The target was a TetR-like C-terminal domain-containing protein from Absicoccus porci, possibly a single domain of it: MKKTIQKMCDEMKQLLINRGTYDEQSFRILYQYNYYGAVGAIHDWVDRGCQESPEEFGNILYGIVEKQYQ

The starting binder was a 125-residue nanobody (VHH): QVQLVESGGGSVQAGGSLRLSCVASGDTDDIVLVGWFRQAPGKEREGVAALIIPLDSTYYADSVKGRFTVSLDNAKNTVYLQMNSLKPEDTALYYCAALKLRLPGGFVAEFNMYWGQGTQVTVSA

Structure prediction before any mutation:
């Protein structure tokens, strides 16, 4: 497994830009913000001994990230 | 889909060493965490060691710090756990785990933990 730069979904990127929500530069920054935010939350989850199950933690993360676009 | 296959478990006397291996196959793109968990009979599964790949950051449970080392050979898609100075309390079924995270467009499209079948480690006093 190699260090992976998270692939952006071109379809979602274009949708958000077309709505006027983000320009290209802003979307790139948002993607990095969300990616490393999620990785940071995973880091904290691991440091706490993975007390939540992966499914529980994943659902919380889904909710947090999804609310950013409401 | 990611498949994980552990090997290297066995029986050893206290003070001995073992090296566990975990070979990953399938779609291993976007794996952000690889690591090892263990479960002793009658106990909850606990995290032992992990590598958070984008941060190049390692985690170790307090009970194994200084004795265990997690590492990754990207060329072989293989995660290792080097276990030194083994104690009877390290006796457990050891599981390899990998966490896949895909975040296209800022939305979480995938958050899945994949598990191996486990490999038994038994440490005699």
């Amino acid at each position: 497994m190699k260090k992976t730069i998270q692939k952006m979904c071109d379809e979602m990127k274009q949708l958000l830009i077309n709505r006027g929500t983000y320009d290209e530069q802003s979307f790139r920054i948002l993607y990095q913000y969300n990616y490393y935010g999620a990785v940071g939350a995973i880091h904290d989850w691991v440091d706490r001994g993975c007390q939540e199950s992966p499914e529980e933690f994943g659902n919380i993360l889904y909710g947090i990230v999804e609310k950013q676009y409401q | 889909q990611v498949q994980l296959v552990e090997s290297g478990g066995g029986s050893v006397q206290a003070g001995g060493s073992l090296r566990l291996s975990c070979v990953a196959s399938g779609d291993t793109d976007d794996i952000v965490l690889v690591g090892w968990f263990r479960q002793a009979p009658g106990k909850e599964r606990e995290g032992v060691a992990a590598l958070i790949i984008p941060l190049d950051s390692t985690y170790y449970a307090d009970s194994v710090k200084g004795r265990f080392t997690v590492s990754l050979d990207n060329a072989k898609n293989t995660v290792y756990l080097q276990m030194n100075s083994l104690k009877p309390e390290d006796t457990a079924l050891y599981y390899c785990a990998a966490l896949k995270l895909r975040l296209p467009g800022g939305f979480v499209a995938e958050f899945n933990m994949y598990w191996g079948q486990g490999t038994q480690v038994t440490v005699s006093a």

Residues are numbered sequentially along each chain, not by an antibody scheme. The site was mostly helical. Binder CDR2 lay against target Y35, V39, H43 and V46, while CDR3 spread across target N34, I42 and the stretch from P54 to Y69. CDR1 and nearby framework residues met the target's N-terminal loop around M1. All structures and effects described here were computed, and none was measured. Each design added mutations to the parent sequence, meaning the best binder up to that point.

The first design combined L103F, P104I and F107R in CDR3, and the predicted interaction with the target benefited. Binder L103 had packed against target N34, whereas the phenylalanine also reached Y35, A38 and V65. R107 gave up the old ring's contact with target M12, kept Y69 and formed a salt bridge with E66, despite lying near the positive R19. I104 lost the proline's contact with target C9. Broader packing and the charge pair were plausible sources of the gain, though neither was tested alone. All three mutations were carried forward.

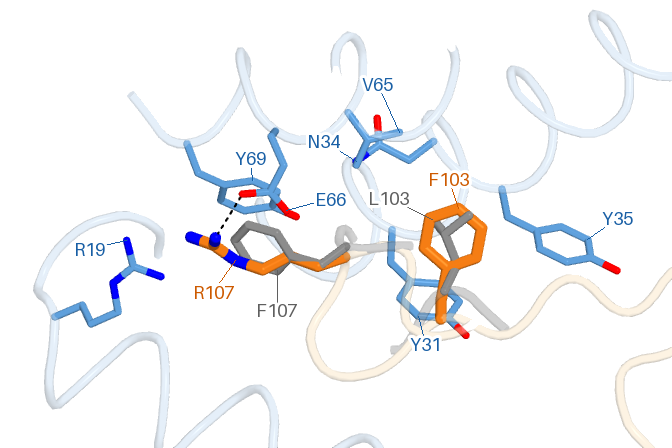
L103F and F107R, with old side chains in gray, new ones in orange and target residues, including N34, Y35, E66 and Y69, in blue. Throughout, dashed lines are the polar contacts of just the one model drawn; the description keeps to bonds found in a majority of the models.

Next came L55I in CDR2 and V108I in CDR3, a predicted improvement on the parent sequence. Binder I55 retained target V39 and H43 and added Y36. I108, one carbon larger than valine, added target L61 to Y62 and V65, while binder F103 let go of V65. These conservative changes may have fitted the hydrophobic surface more closely, and both joined the parent sequence.

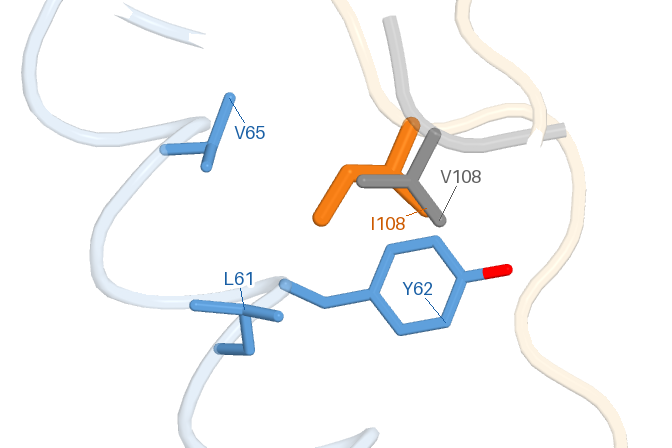
V108I beside target L61, Y62 and V65.

The variant with V34I in CDR1 and P54I in CDR2 lost much of its predicted affinity. Both isoleucines added packing, I34 on target M1 and I54 on Y36, alongside the proline's Y35 and V39. However, binder V32 lost target Y35 and binder I52 lost V46. Proline restricts the backbone, so its removal may have unsettled CDR2. The parent sequence was kept.

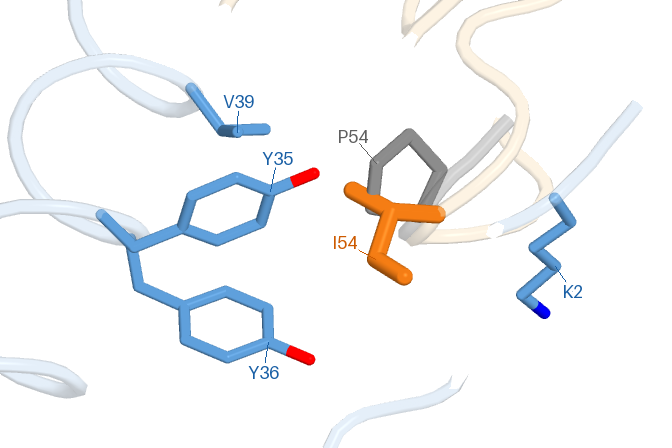
P54I with target Y35, Y36 and V39.

With I31G in CDR1 and I52L in CDR2, the modelled interaction suffered. Glycine left no side chain to cover target M1 as binder I31 had. L52 stayed on target H43 but traded V46 for V39. Either the lost cover or the shifted branch point of the side chain could have been responsible, and neither mutation was retained.

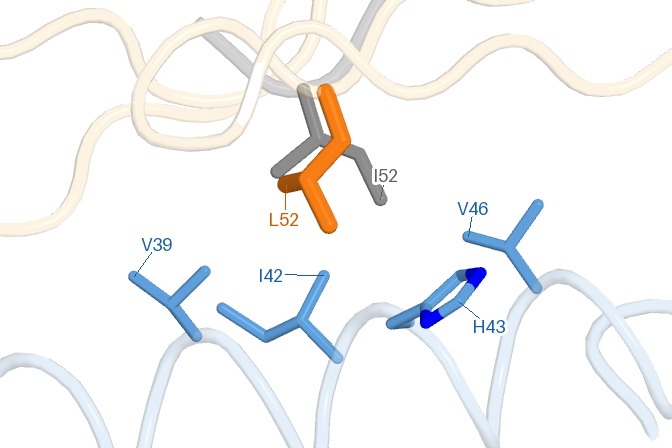
I52L among target V39, I42, H43 and V46.

The combination of I31V, I52M and F103Y was a large predicted regression from the parent sequence. Binder V31 did not hold target M1, and M52 moved from V46 toward V39 and I42. In the parent, F103 packed on target Y31, N34, Y35 and A38, with a backbone hydrogen bond to Y31. Tyrosine lost A38 and that bond, and instead bonded to the backbone of N34, while binder G106 lost its own bond to N34. The hydroxyl may have been awkward in this snug spot. The design was dropped.

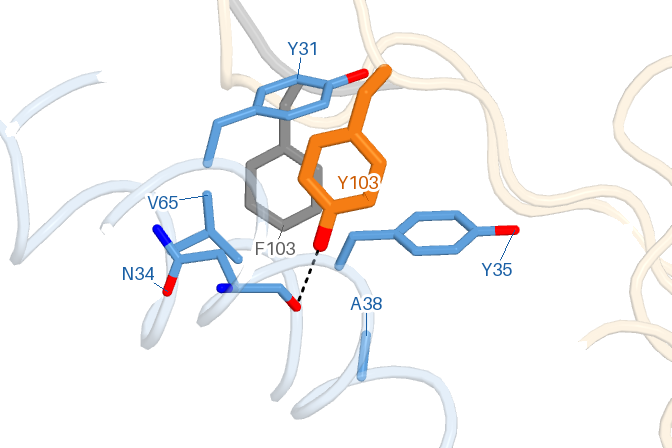
F103Y near target Y31, N34, Y35 and A38.

The V32A and P54M variant was expected to bind far more weakly and was set aside. Binder V32 had rested on target Y35, but alanine only grazed I42. M54 kept target Y35 and lost V39. Shortening one side chain and making the other flexible probably loosened the fit around this helix.

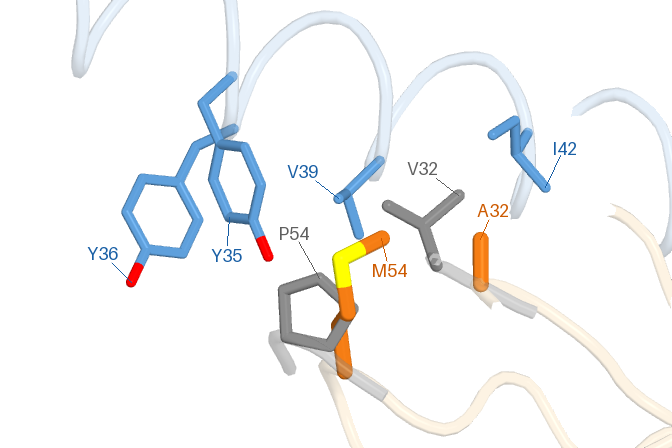
P54M and V32A with target Y35, Y36, V39 and I42.

The computed interaction suffered badly with D30Q in CDR1 and F111S in CDR3. The complex could no longer be placed reliably, so new contacts could not be read. Binder D30 had only brushed target K3, whereas F111 had filled a hydrophobic patch formed by target I42, P54, F57, G58, L61 and Y62. Replacing that ring with a small polar serine was the likelier cause. Both mutations were discarded.

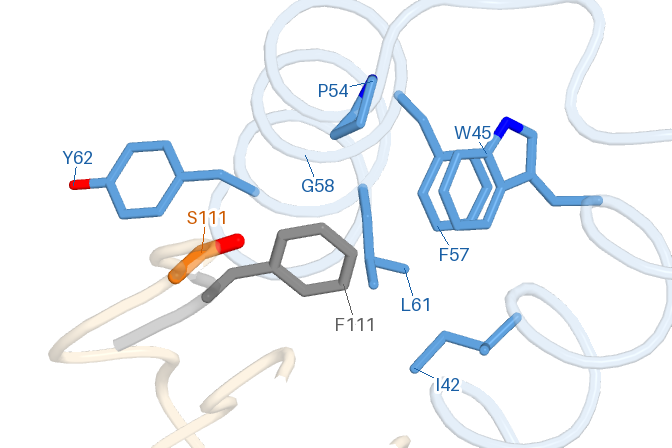
F111S and target I42, P54, F57, G58, L61 and Y62.

D29G in CDR1 with L99W in CDR3 fell far below the parent sequence in the prediction. G29 lost the aspartate's main-chain hydrogen bond with target K3. Binder L99 had packed on target I42, but tryptophan turned to W45, P54 and F57, and binder F111 also lost I42. The bulky indole appeared to intrude on the patch F111 occupied. The parent was unchanged.

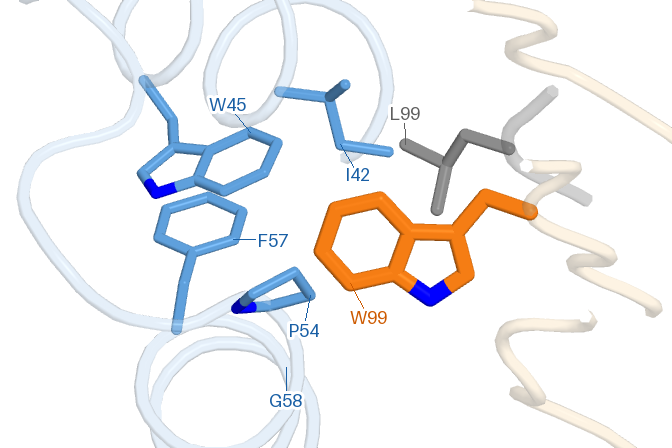
L99W with target I42, W45, P54 and F57.

The variant carrying I31W, P54M and E110L showed a large loss of modelled affinity and was not kept. Binder W31 still covered target M1, and in CDR3 L110 lost only a marginal contact with Y62. M54 again left target V39, this time touching I5 and Y35, and binder I52 lost V46. The recurring loss with proline replaced pointed toward position 54, without isolating it.

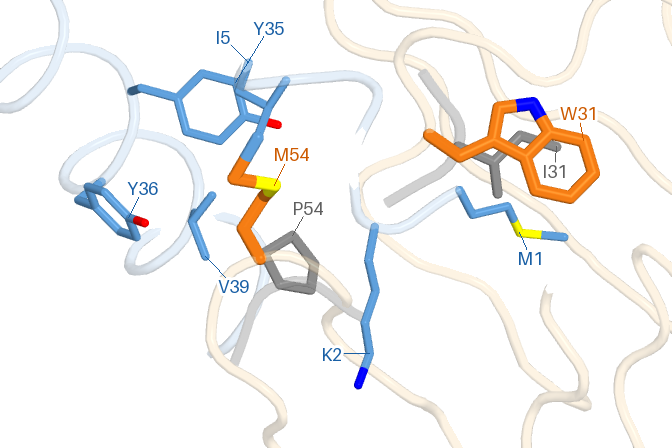
P54M and I31W near target M1, I5, Y35 and V39.

Pairing L99W with I108S strongly impaired the predicted interaction. Binder W99 again left target I42 for W45 and P54. S108 retained target Y62 but lost L61 and V65, as might be expected of a short polar group on a hydrophobic surface. Elsewhere, binder S57 lost its hydrogen bond to target H43 and F103 lost A38, suggesting a wider shift in the pose. The pair was rejected.

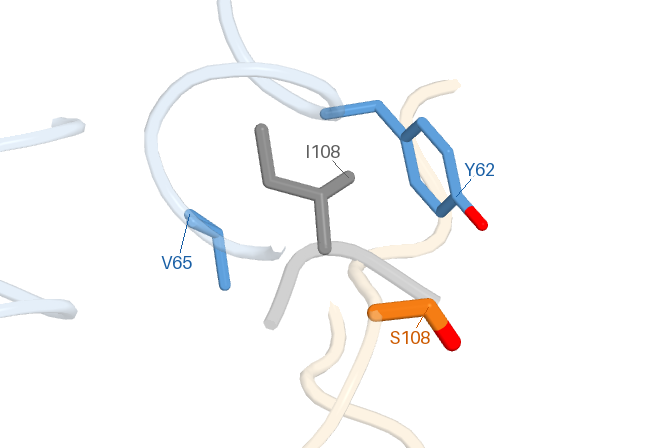
I108S beside target Y62 and V65, with the old binder laid onto the new pose.

The CDR3 set G105F, R107L and I108V was a steep computed regression from the parent sequence. Binder G105 had scarcely met the target, while phenylalanine packed on C9, M12, K13 and F27. V108 kept the isoleucine's partners. L107 stayed on target Y69 but could not form the salt bridge with E66. Losing that charge pair, or the backbone freedom of glycine, may have outweighed the added packing. None was adopted.

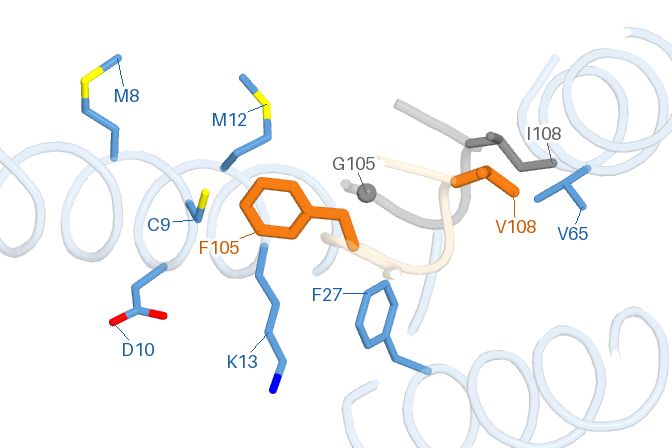
G105F and I108V with target C9, M12, K13, F27 and V65.

The variant with T28I, F103L and I108V roughly kept its predicted affinity. In CDR1, I28 packed on target M1, which threonine had only skimmed. L103 held target Y31, N34 and Y35 but lost A38 and the backbone bond to Y31, and V108 lost L61. Smaller hydrophobic residues therefore seemed tolerable at both CDR3 positions, although I28 could have masked a cost. With no clear gain, the parent sequence stayed.

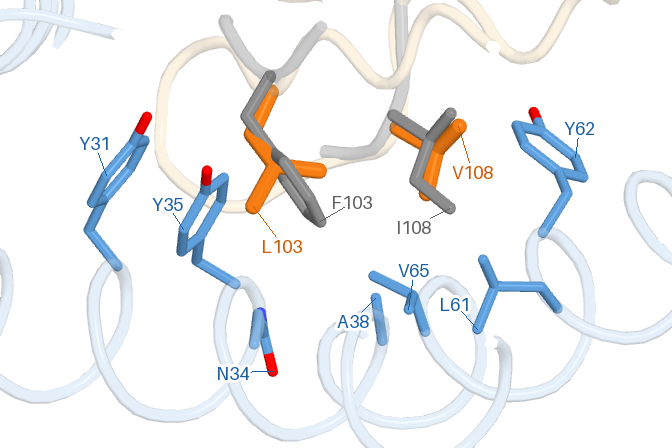
F103L and I108V with target Y31, N34, Y35, A38, L61, Y62 and V65.

Under L33F, Y59V and I108K, the modelled interaction suffered heavily, and no dependable arrangement of the complex emerged. Binder L33 in CDR1 had lain at the edge of target I42 and V46, and Y59 in CDR2 had packed on V46. Lysine at 108 would have brought a charge to the hydrophobic L61 and V65. That was a plausible problem, but the mutations could not be separated, and all were dropped.

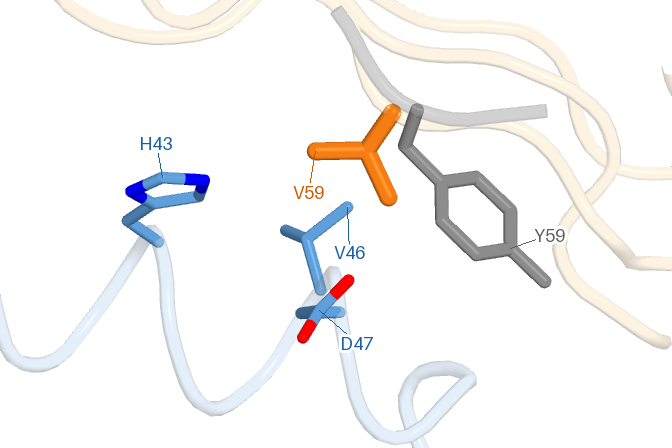
Y59V near target H43, V46 and D47.

F103Y together with F111L ranked far behind the parent sequence in predicted binding. Binder Y103 again bonded to the backbone of target N34, and lost Y31 and A38. L111 reached only target G58 and L61, giving up I42, P54, F57 and Y62, including the backbone hydrogen bond to Y62. Leucine seemed too small to stand in for the ring. Both phenylalanines were retained.

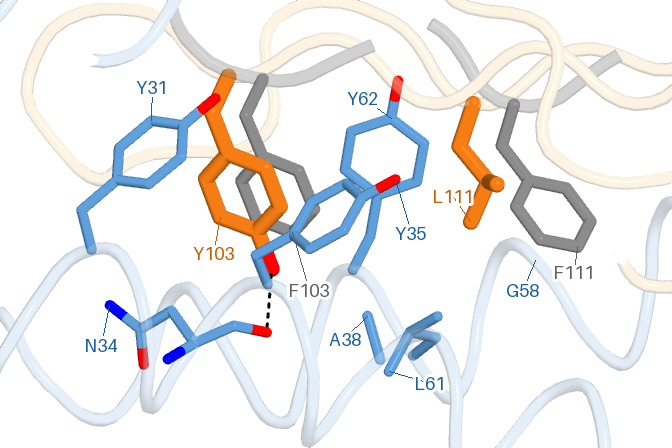
F103Y and F111L with target Y31, N34, Y35, A38, G58, L61 and Y62.

The D29F, G106F and E110N variant lost predicted affinity and was not carried forward. Binder F29 traded the main-chain bond with target K3 for packing on T4, and N110 remained peripheral. F106 packed widely against target L16, Y22, F27, L30, Y31 and Y69, but lost the glycine's backbone bond to N34. The extra hydrophobic contact apparently did not compensate for the lost backbone interactions.

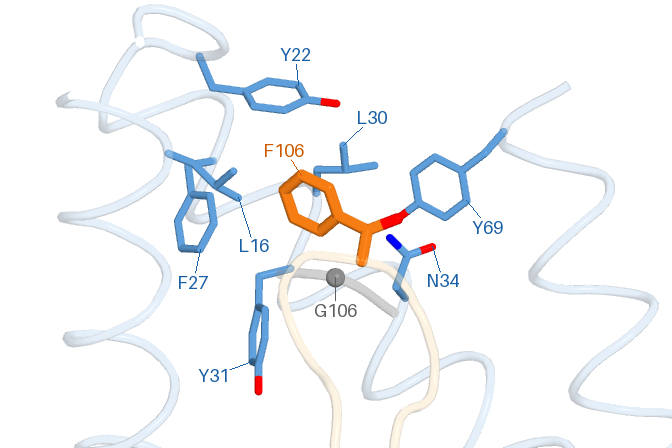
G106F among target L16, Y22, F27, L30, Y31, N34 and Y69.

The computed interaction deteriorated sharply with F103Y, G106T and F111R, leaving no trustworthy model of the contacts. Arginine would have put a charge into the hydrophobic patch under binder F111, and threonine may have constrained the backbone where G106 bonded to target N34 and Y69. These were inferences from the parent, which remained in place.

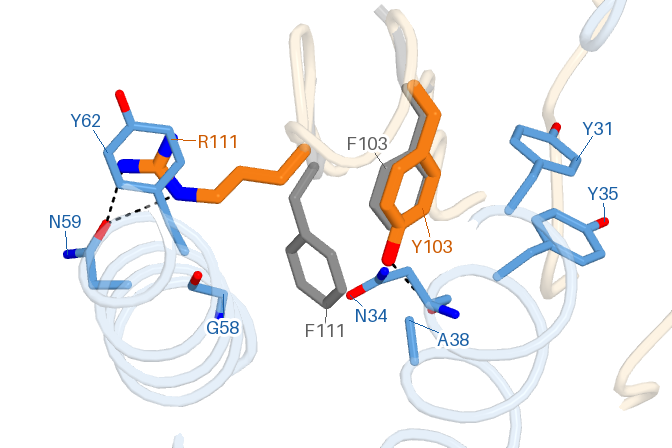
F103Y and F111R with target Y31, N34, Y35, A38, G58 and Y62.

D30E and L33R, both in CDR1, gave a large predicted regression from the parent sequence. E30 stayed marginal, like the aspartate. Binder R33 did more than leucine had, packing on target V46, hydrogen bonding to H43 and forming a salt bridge with D47. However, binder I55 lost target V39 and H43, and I52 lost V46. The arginine seemed to win its contacts by displacing CDR2, and the design was discarded.

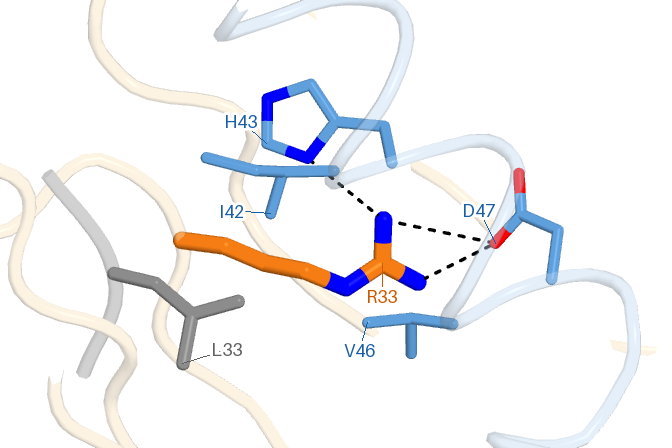
L33R with target I42, H43, V46 and D47.

The I31Q and F111L variant was modelled as a weaker binder and was not adopted. Binder Q31 did not maintain the isoleucine's packing on target M1, and L111 was again confined to G58 and L61. The loss was smaller than when F111L accompanied F103Y, consistent with an added cost from the tyrosine.

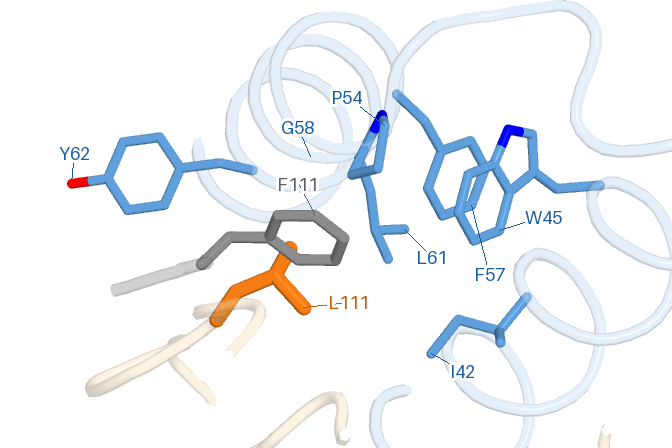
F111L with target I42, P54, F57, G58, L61 and Y62.

The best design overall carried L55I, L103F, P104I, F107R and V108I. It was predicted to bind far better than the start, with moderate confidence in the modelled interface: QVQLVESGGGSVQAGGSLRLSCVASGDTDDIVLVGWFRQAPGKEREGVAALIIPIDSTYYADSVKGRFTVSLDNAKNTVYLQMNSLKPEDTALYYCAALKLRFIGGRIAEFNMYWGQGTQVTVSA

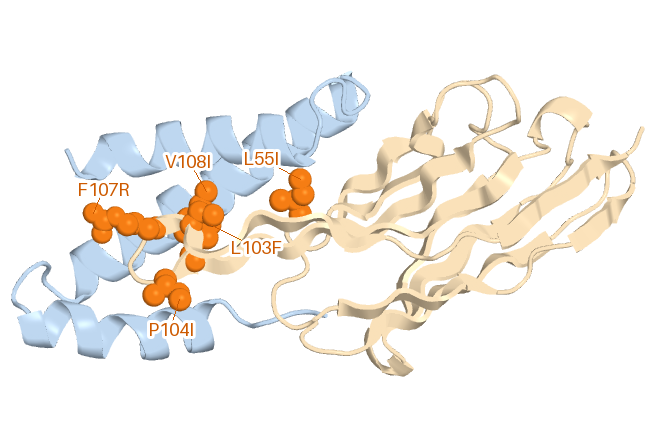
The whole final complex, with the target in pale blue, the binder in pale orange and side chains that differ from the start as orange spheres.

The predictions favored a largely hydrophobic interface led by CDR3, although mutations always came in groups and individual roles remained inferences. Binder 111 did best as phenylalanine, spanning target I42, P54, F57, G58, L61 and Y62. Position 108 suited isoleucine or valine against target Y62 and V65, and 103 suited phenylalanine or leucine against Y31, N34 and Y35. Arginine at 107 supplied a charge partner for target E66, while G106 bonded through its backbone to N34 and Y69. In CDR2, the favored set was I52, P54 and I55 along target Y35 to V46, supported in CDR1 by V32 on Y35 and I31 on M1.

The predictions disfavored designs with small or charged replacements at 111, polar ones at 108, tyrosine at 103, tryptophan at 99, or loss of binder P54, G105 or G106. New packing or a new salt bridge tended not to help when existing packing or backbone hydrogen bonds were given up along with it.